Student: The target is a tubulin-specific chaperone D C-terminal domain-containing protein from Daphnia pulex: MESITQTCIDILEERFCRSFGGDPMRIAVCHFIQDLSSEGFPLLDAVVDRWLKALRECLASADSNVQQSAISAVTALIGEYFRHQPVEKLTALLNHFLPEVTSNTQQARVGNALALGSMPRFLLTVSLPKVIQQLCTCALITDKTLQWAES

The starting design is a 65-residue, two-helix minibinder: SEEEEEKNKEKKKKIGEAFEKKSKKFIELLRKLHENPEEAEKILKEIKENKEEMDRLFEEGEALN

Here is the predicted structure of the unmutated complex.
């Protein structure tokens, strides 16, 4: 069982992170990660970390279906494999998402904000004031963008 | 040409859909393995075959880039 899992992870990790096959493959892989995580399948920490990095790229996608699938996958992966991690690791995890909430790129800003809003409470409470600050800044940037487009 | 780009886009979509179907089967087989350890050898063979097809579909999608 563990050997089959490791082989699948090795193949998917490299190809998922480097796929230029297009948005349908990205959606399918996000759904796979979501389903695998929901089953509680044991994964190595290094695999979880690499999958999170790849999923963060999908959060910034111009395709809303990729973005939505990535939000669901990120939420499932974090909820299953980070629940009992030390506060230092949870803080480091949040710091990967928080800067993107104020990105100059609208897709990255929106995708990371939506992902943050879907994250489990055990993660958000680690640095709640910073989470709130970044979401407020995201709203200010978005409001400015809307006012400019309406001009 | 726009016809070639549209055919390529449709092909990528079908490959993604096929991959998703096989990935759902993979999860089902993992569940069956957990629930039916007495059939482990048979189910592991099915898992291996399903994974090989997932790998082929992923490589096919990659080649279209």
């Amino acid at each position: 069982m563990e050997s089959i899992t490791q082989t699948c992870i090795d193949i998917l990790e490299e190809r998922f992170c480097r796929s230029f096959g297009g948005d349908p493959m990205r959606i399918a892989v996000c759904h796979f990660i979501q389903d695998l995580s929901s089953e509680g399948f044991p994964l190595l920490d290094a695999v979880v970390d690499r999958w999170l990095k790849a999923l963060r790229e999908c959060l910034a996608s111009a395709d809303s279906n990729v973005q939505q699938s990535a939000i669901s996958a990120v939420t499932a992966l974090i909820g299953e494999y980070f629940r009992h991690q030390p506060v230092e690791k949870l803080t480091a995890l949040l710091n990967h998402f928080l800067p993107e909430v104020t990105s100059n790129t609208q897709q990255a800003r929106v995708g990371n904000a939506l992902a943050l809003g879907s994250m489990p409470r055990f993660l958000l409470t680690v640095s709640l004031p910073k989470v709130i600050q970044q979401l407020c800044t995201c709203a200010l940037i978005t409001d400015k963008t809307l006012q400019w487009a309406e001009s | 040409s726009e016809e070639e780009e549209e055919k390529n886009k449709e092909k990528k979509k079908k490959i993604g859909e096929a991959f998703e179907k096989k990935s759902k089967k993979f999860i089902e087989l993992l569940r069956k393995l957990h629930e039916n350890p007495e059939e482990a050898e048979k189910i592991l063979k099915e898992i291996k075959e399903n994974k090989e097809e997932m790998d082929r579909l992923f490589e096919e999608g990659e080649a279209l880039n």

Where do they meet?

Tutor: On a mostly helical target surface, where nonpolar I11, L12, M25, A28, V29 and F32 are bordered by charged R15, D35 and E39. The structures are predictions, and every binding outcome is computed from them rather than measured.

Student: The first variant puts G16P in the binder's first helix and G61P in its second. What happens?

Tutor: Predicted binding is reduced. P16 rests against target P24 and M25, but P61 makes no steady contact, and binder E59 loses its salt bridge to target R15. Proline may distort either helix. The start remains our reference.

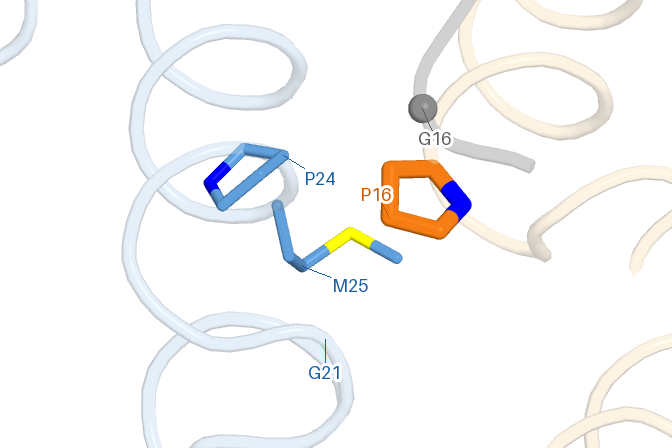
G16P near target G21, P24 and M25, with the old side chain gray, the new orange and target residues blue. In every panel, a dashed line is a polar contact in that particular model; the discussion ignores those that don't recur across predictions.

Student: What about F19L and I27V, both in the first helix?

Tutor: Predicted affinity is far lower, and the binder cannot be placed reliably. In the reference, F19 covers target L12, M25, A28 and V29, while I27 meets F32, D35, L36 and E39. Smaller side chains may underfill these patches.

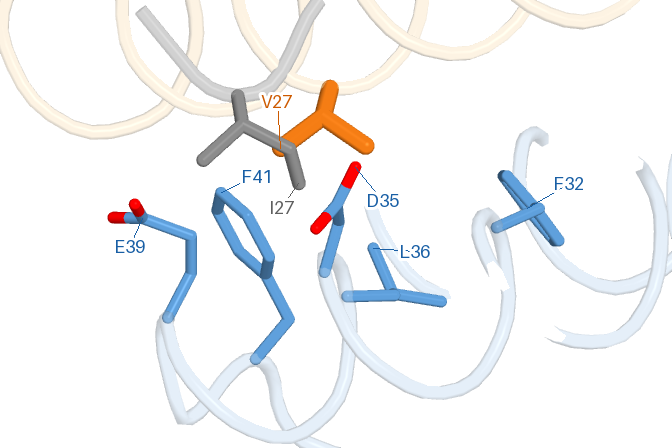
I27V beside target F32, D35, L36 and E39.

Student: And R31K in the first helix, with E59D in the second?

Tutor: Predicted binding is improved, making this the reference. K31 preserves the salt bridge to target E39 and adds packing against E39 and F41, while D59 still pairs with target R15. Binder K51 and M54 also reach target L12. The shorter side chains may fit better, though neither change is isolated.

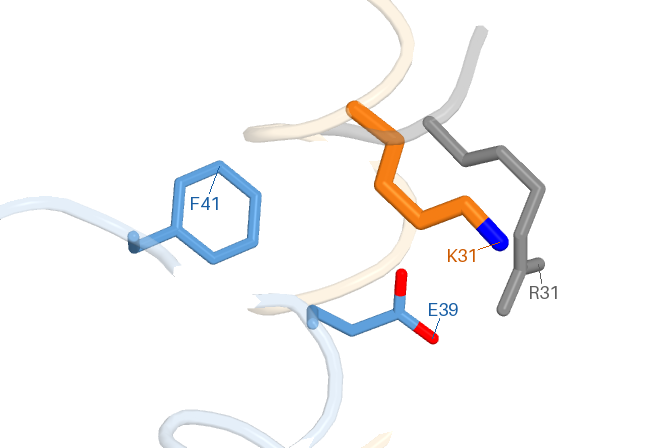
R31K with target E39 and F41.

Student: How do E20D in the first helix and L44F in the second fare?

Tutor: They lower predicted affinity. D20 keeps the hydrogen bond to target H31 but no longer packs against it, perhaps for lack of reach. F44 meets target I4, as leucine did.

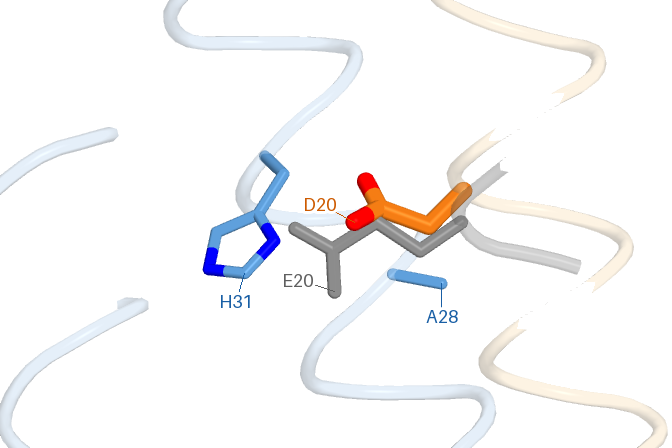
E20D near target A28 and H31.

Student: Suppose we replace a lysine in each helix, with K12E and K51L?

Tutor: Predicted binding is essentially unchanged, so the reference stays. Binder position 12 only grazes target P24 with either charge. L51 trades target I11 and L12 for C8, apparently an even exchange of nonpolar contacts.

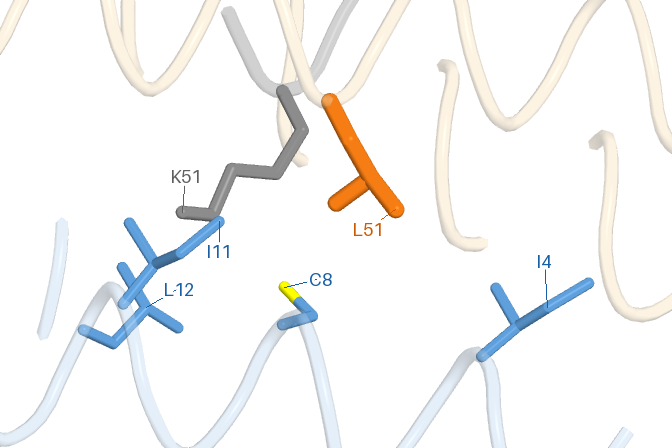
K51L among target I4, C8, I11 and L12.

Student: What do K24H and I27Y do in the first helix?

Tutor: Predicted binding is sharply reduced, with no dependable placement. Histidine, shorter and mostly neutral, probably cannot replace K24's salt bridge to target D35. Tyrosine may crowd the space I27 fills beside target F32 and L36.

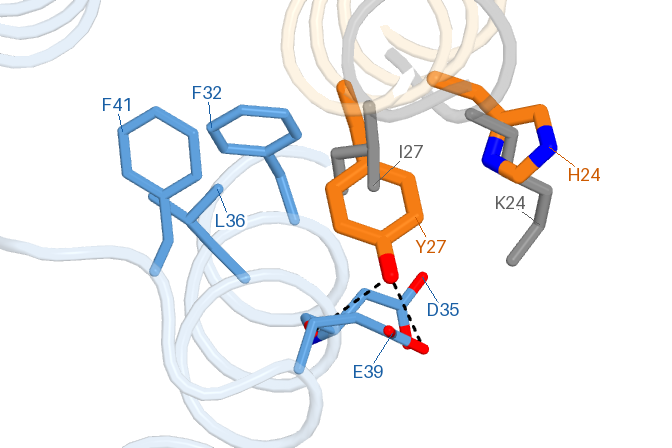
I27Y and K24H by target F32, D35 and L36.

Student: What about E20Y, with a return to glutamate through D59E?

Tutor: Much lower predicted affinity results. Y20 leans on target H31 without the hydrogen bond, and E59 only brushes target R15, which binder F58 also leaves. Losing polar links on both helices plausibly explains it.

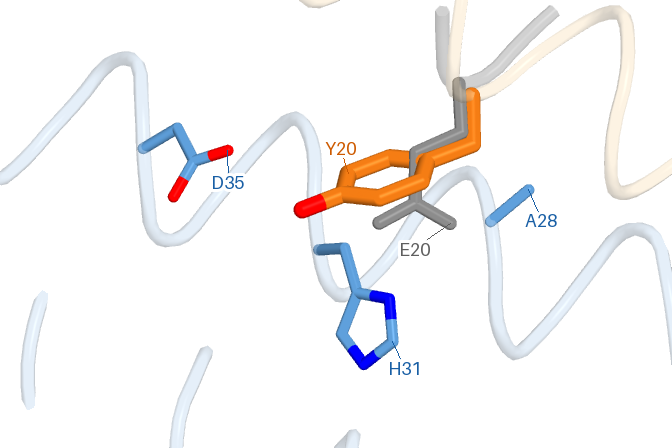
E20Y near target A28, H31 and D35.

Student: And E20D with L57P in the second helix?

Tutor: Predicted binding is greatly reduced, and the binder's position becomes uncertain. L57 hardly reaches target M25, so proline more likely disrupts the helix than removes a useful contact. D20 may contribute too.

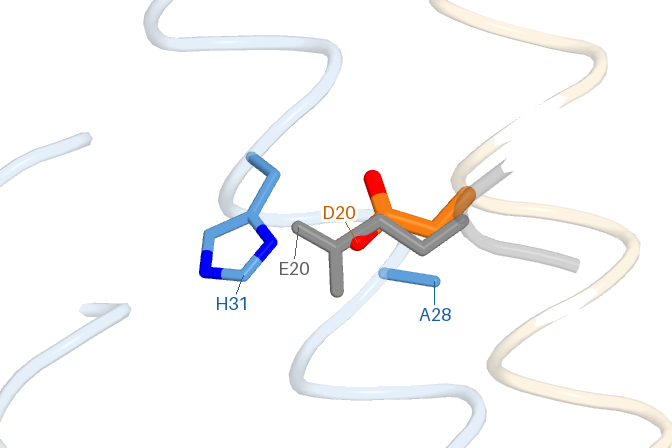
E20D alongside target A28 and H31.

Student: Next come E28M in the first helix and D55F in the second. What follows?

Tutor: Predicted affinity is higher, and both enter the reference. F55 gives up aspartate's salt bridge to target R15 but lies against R15 and I11, while binder M54 gains target F32. Position 28 has no steady contact either way, so nonpolar packing at 55 is the likelier cause, though that is inference.

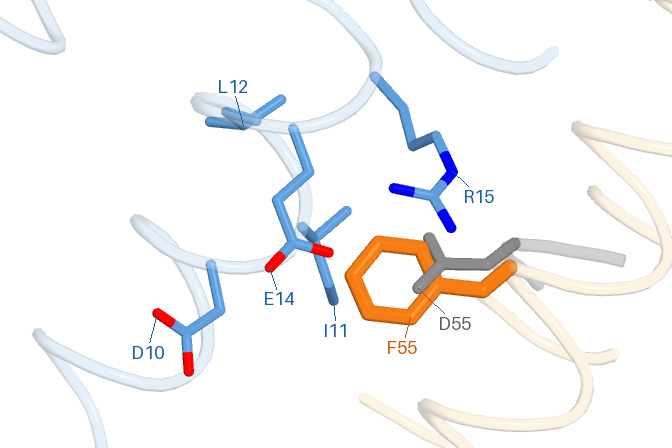
D55F beside target I11, E14 and R15.

Student: What if F19V and L30A shrink two first-helix residues?

Tutor: Predicted binding is heavily reduced. V19 retains target M25 and A28 but loses F16 and V29. A30 still meets target F41 and adds I4, yet binder I27 slips off target L36. The nonpolar center seems underfilled.

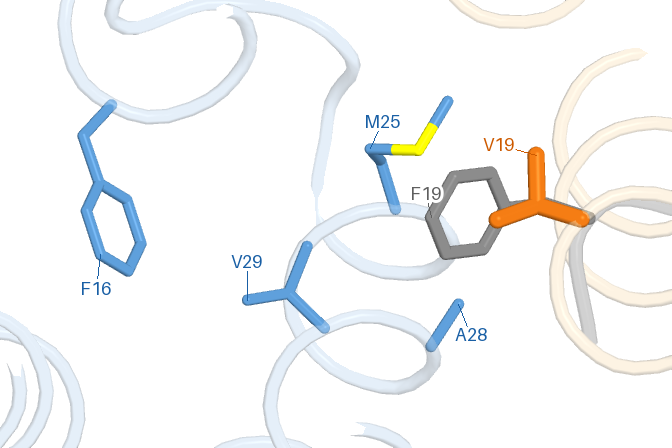
F19V facing target F16, M25, A28 and V29.

Student: How about K12N and F19H in that helix?

Tutor: This pair has far lower predicted affinity and no trustworthy arrangement. K12 is peripheral, so suspicion falls on H19, whose polar ring would face the greasy patch formed by target F16, M25, A28 and V29.

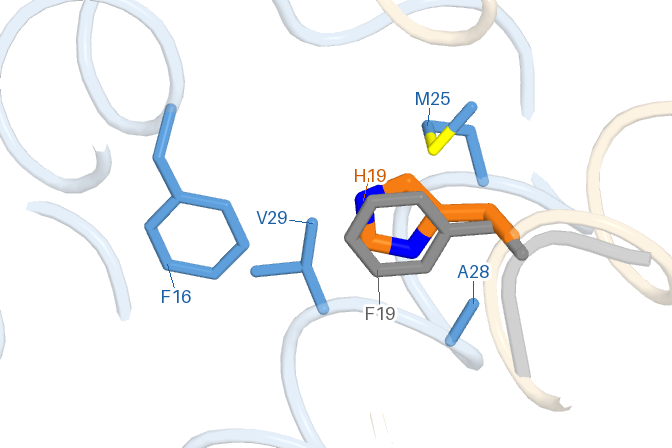
F19H with target F16, M25, A28 and V29.

Student: And E20D with E62K, near the second helix's end?

Tutor: Predicted binding is strongly reduced. D20 still hydrogen-bonds to target H31, though its packing moves to A28. K62 loses glutamate's hydrogen bond to the backbone of target G21, perhaps because lysine cannot accept one.

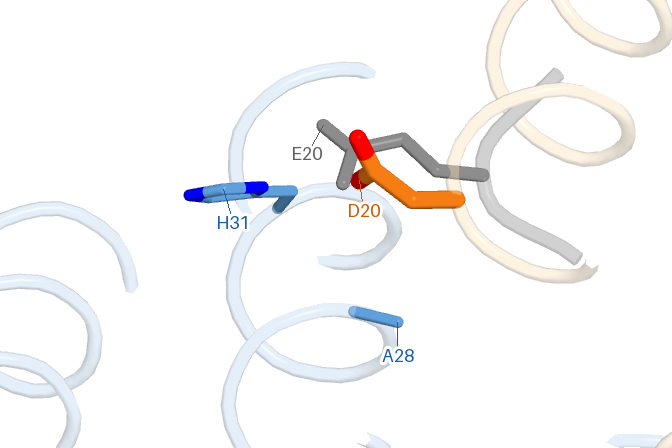
E20D next to target A28 and H31.

Student: What about the first-helix neighbors S23N and K24M?

Tutor: Predicted affinity is much lower, and no convincing complex emerges. Little S23 sits against target F32, where asparagine may be too bulky. Uncharged methionine cannot form the salt bridge to target D35.

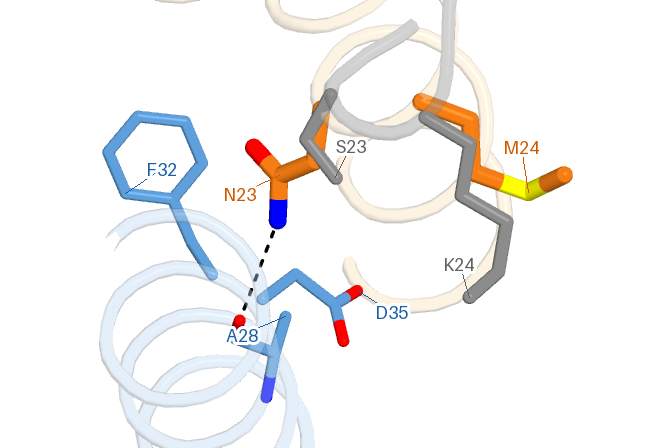
S23N and K24M near target A28, F32 and D35.

Student: What comes of K31L and F55I, one per helix?

Tutor: They leave predicted binding about the same, and the reference stands. L31 packs against target E39 and F41 without the salt bridge, and I55 meets target I11 and R15, as phenylalanine did. Packing may suffice here, although a new hydrogen bond from binder K51 to target T7's backbone could be compensating.

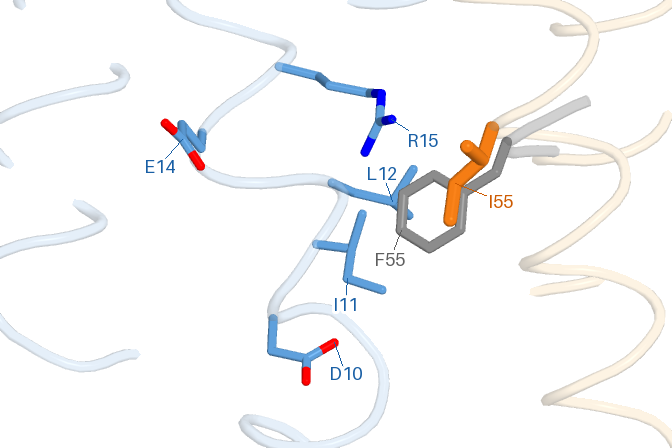
F55I by target I11, E14 and R15.

Student: And F19M with F26R in the first helix?

Tutor: Predicted binding is drastically reduced, leaving the placement unresolved. Methionine lacks F19's broad ring, and arginine would push a charge into the space where F26 meets target C8 and F32. Either could be responsible.

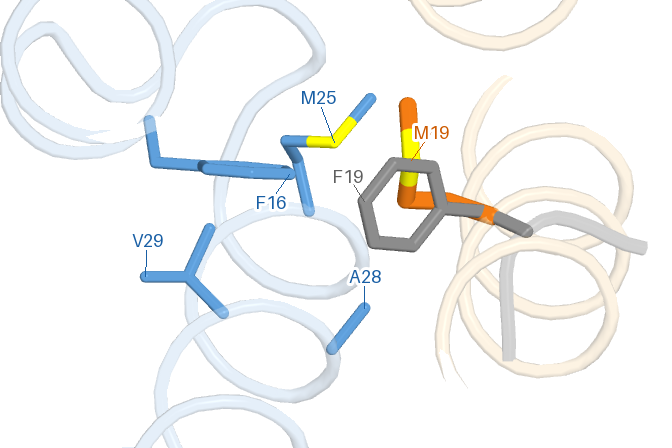
F19M opposite target F16, M25, A28 and V29.

Student: What does E62K do with N65D, at the binder's tip?

Tutor: Here predicted affinity is far lower. D65 keeps asparagine's contacts with target G21 and G22. K62 rests on target F20 but again loses the G21 hydrogen bond, and binder F26 leaves target C8. Two setbacks involving E62K suggest lysine suits this edge poorly.

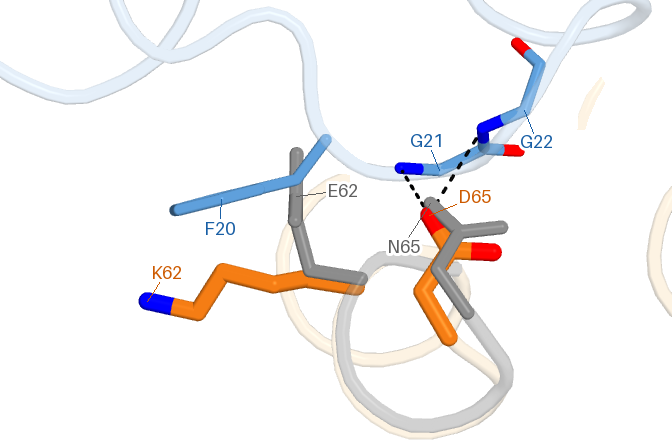
N65D and E62K along target F20, G21 and G22.

Student: How about I27F and L30I in the first helix?

Tutor: Predicted binding is severely reduced, with no reliable geometry to inspect. Both stay hydrophobic, so shape probably matters: a ring may not fit beside target F32 and L36, and isoleucine branches differently from the leucine touching target F41.

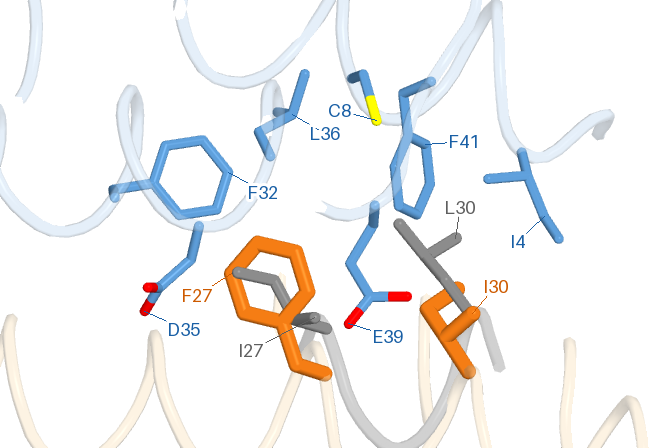
I27F and L30I near target F32, L36 and F41.

Student: And F58M with G61D in the second helix?

Tutor: Predicted affinity is higher, giving a new reference in which the binder shifts position. M58 keeps target M25 and trades R15, F16 and F20 for R18. Where glycine had no steady contact, D61 hydrogen-bonds to target G22's backbone and touches M25. Binder E62 gains a salt bridge to target R18. These polar links may outweigh the lost packing, but the two changes share the credit.

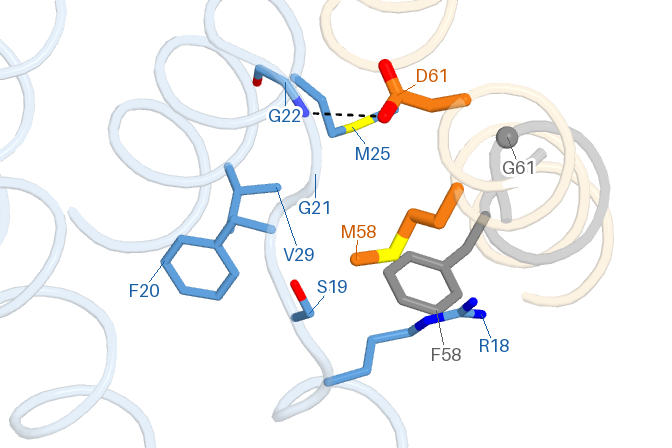
F58M and G61D by target R18, G22 and M25.

Student: What about K13I in the first helix and K51M in the second?

Tutor: Predicted binding is effectively unchanged, so neither is kept. I13 settles against target P24. M51 meets target C8, I11 and L12, but forfeits lysine's salt bridge to E13 and hydrogen bond to I11's backbone. Added packing seems to balance lost polar contacts.

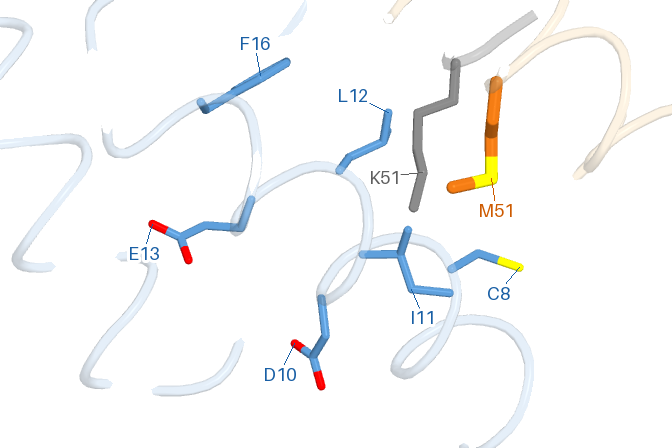
K51M among target C8, I11, L12 and E13.

Student: Which design is best overall?

Tutor: The one carrying E28M, R31K, D55F, F58M, E59D and G61D, with a confidently modelled interface and far higher predicted affinity than the start: SEEEEEKNKEKKKKIGEAFEKKSKKFIMLLKKLHENPEEAEKILKEIKENKEEMFRLMDEDEALN

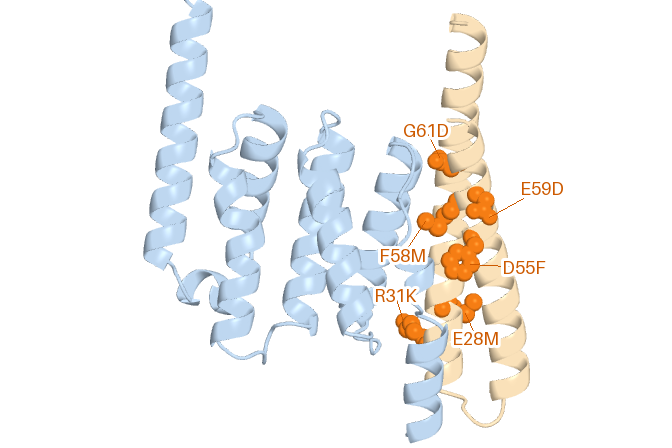
The final complex, target pale blue and binder pale orange, with side chains that differ from the start as orange spheres.

Student: So what does this target want from a binder?

Tutor: The predictions favor a closely fitted nonpolar center: binder F19 over target M25, A28 and V29, F26 and I27 around target F32 with small S23 alongside, and L30 against target F41. Hydrophobic residues at binder positions 54, 55 and 58 extend that cover to target R15, F16 and M25.

At the rim, they favor binder E20 for target H31, K24 for target D35, and acidic residues at 59, 61 and 62 facing the target's R18 and G22 loop. Binder positions 12, 13, 31 and 51 look more tolerant.

They disfavor helical prolines, lysine at 62, replacing E20 or K24, and resizing the central side chains or making them polar. Because every change comes paired with another, these preferences remain inferences.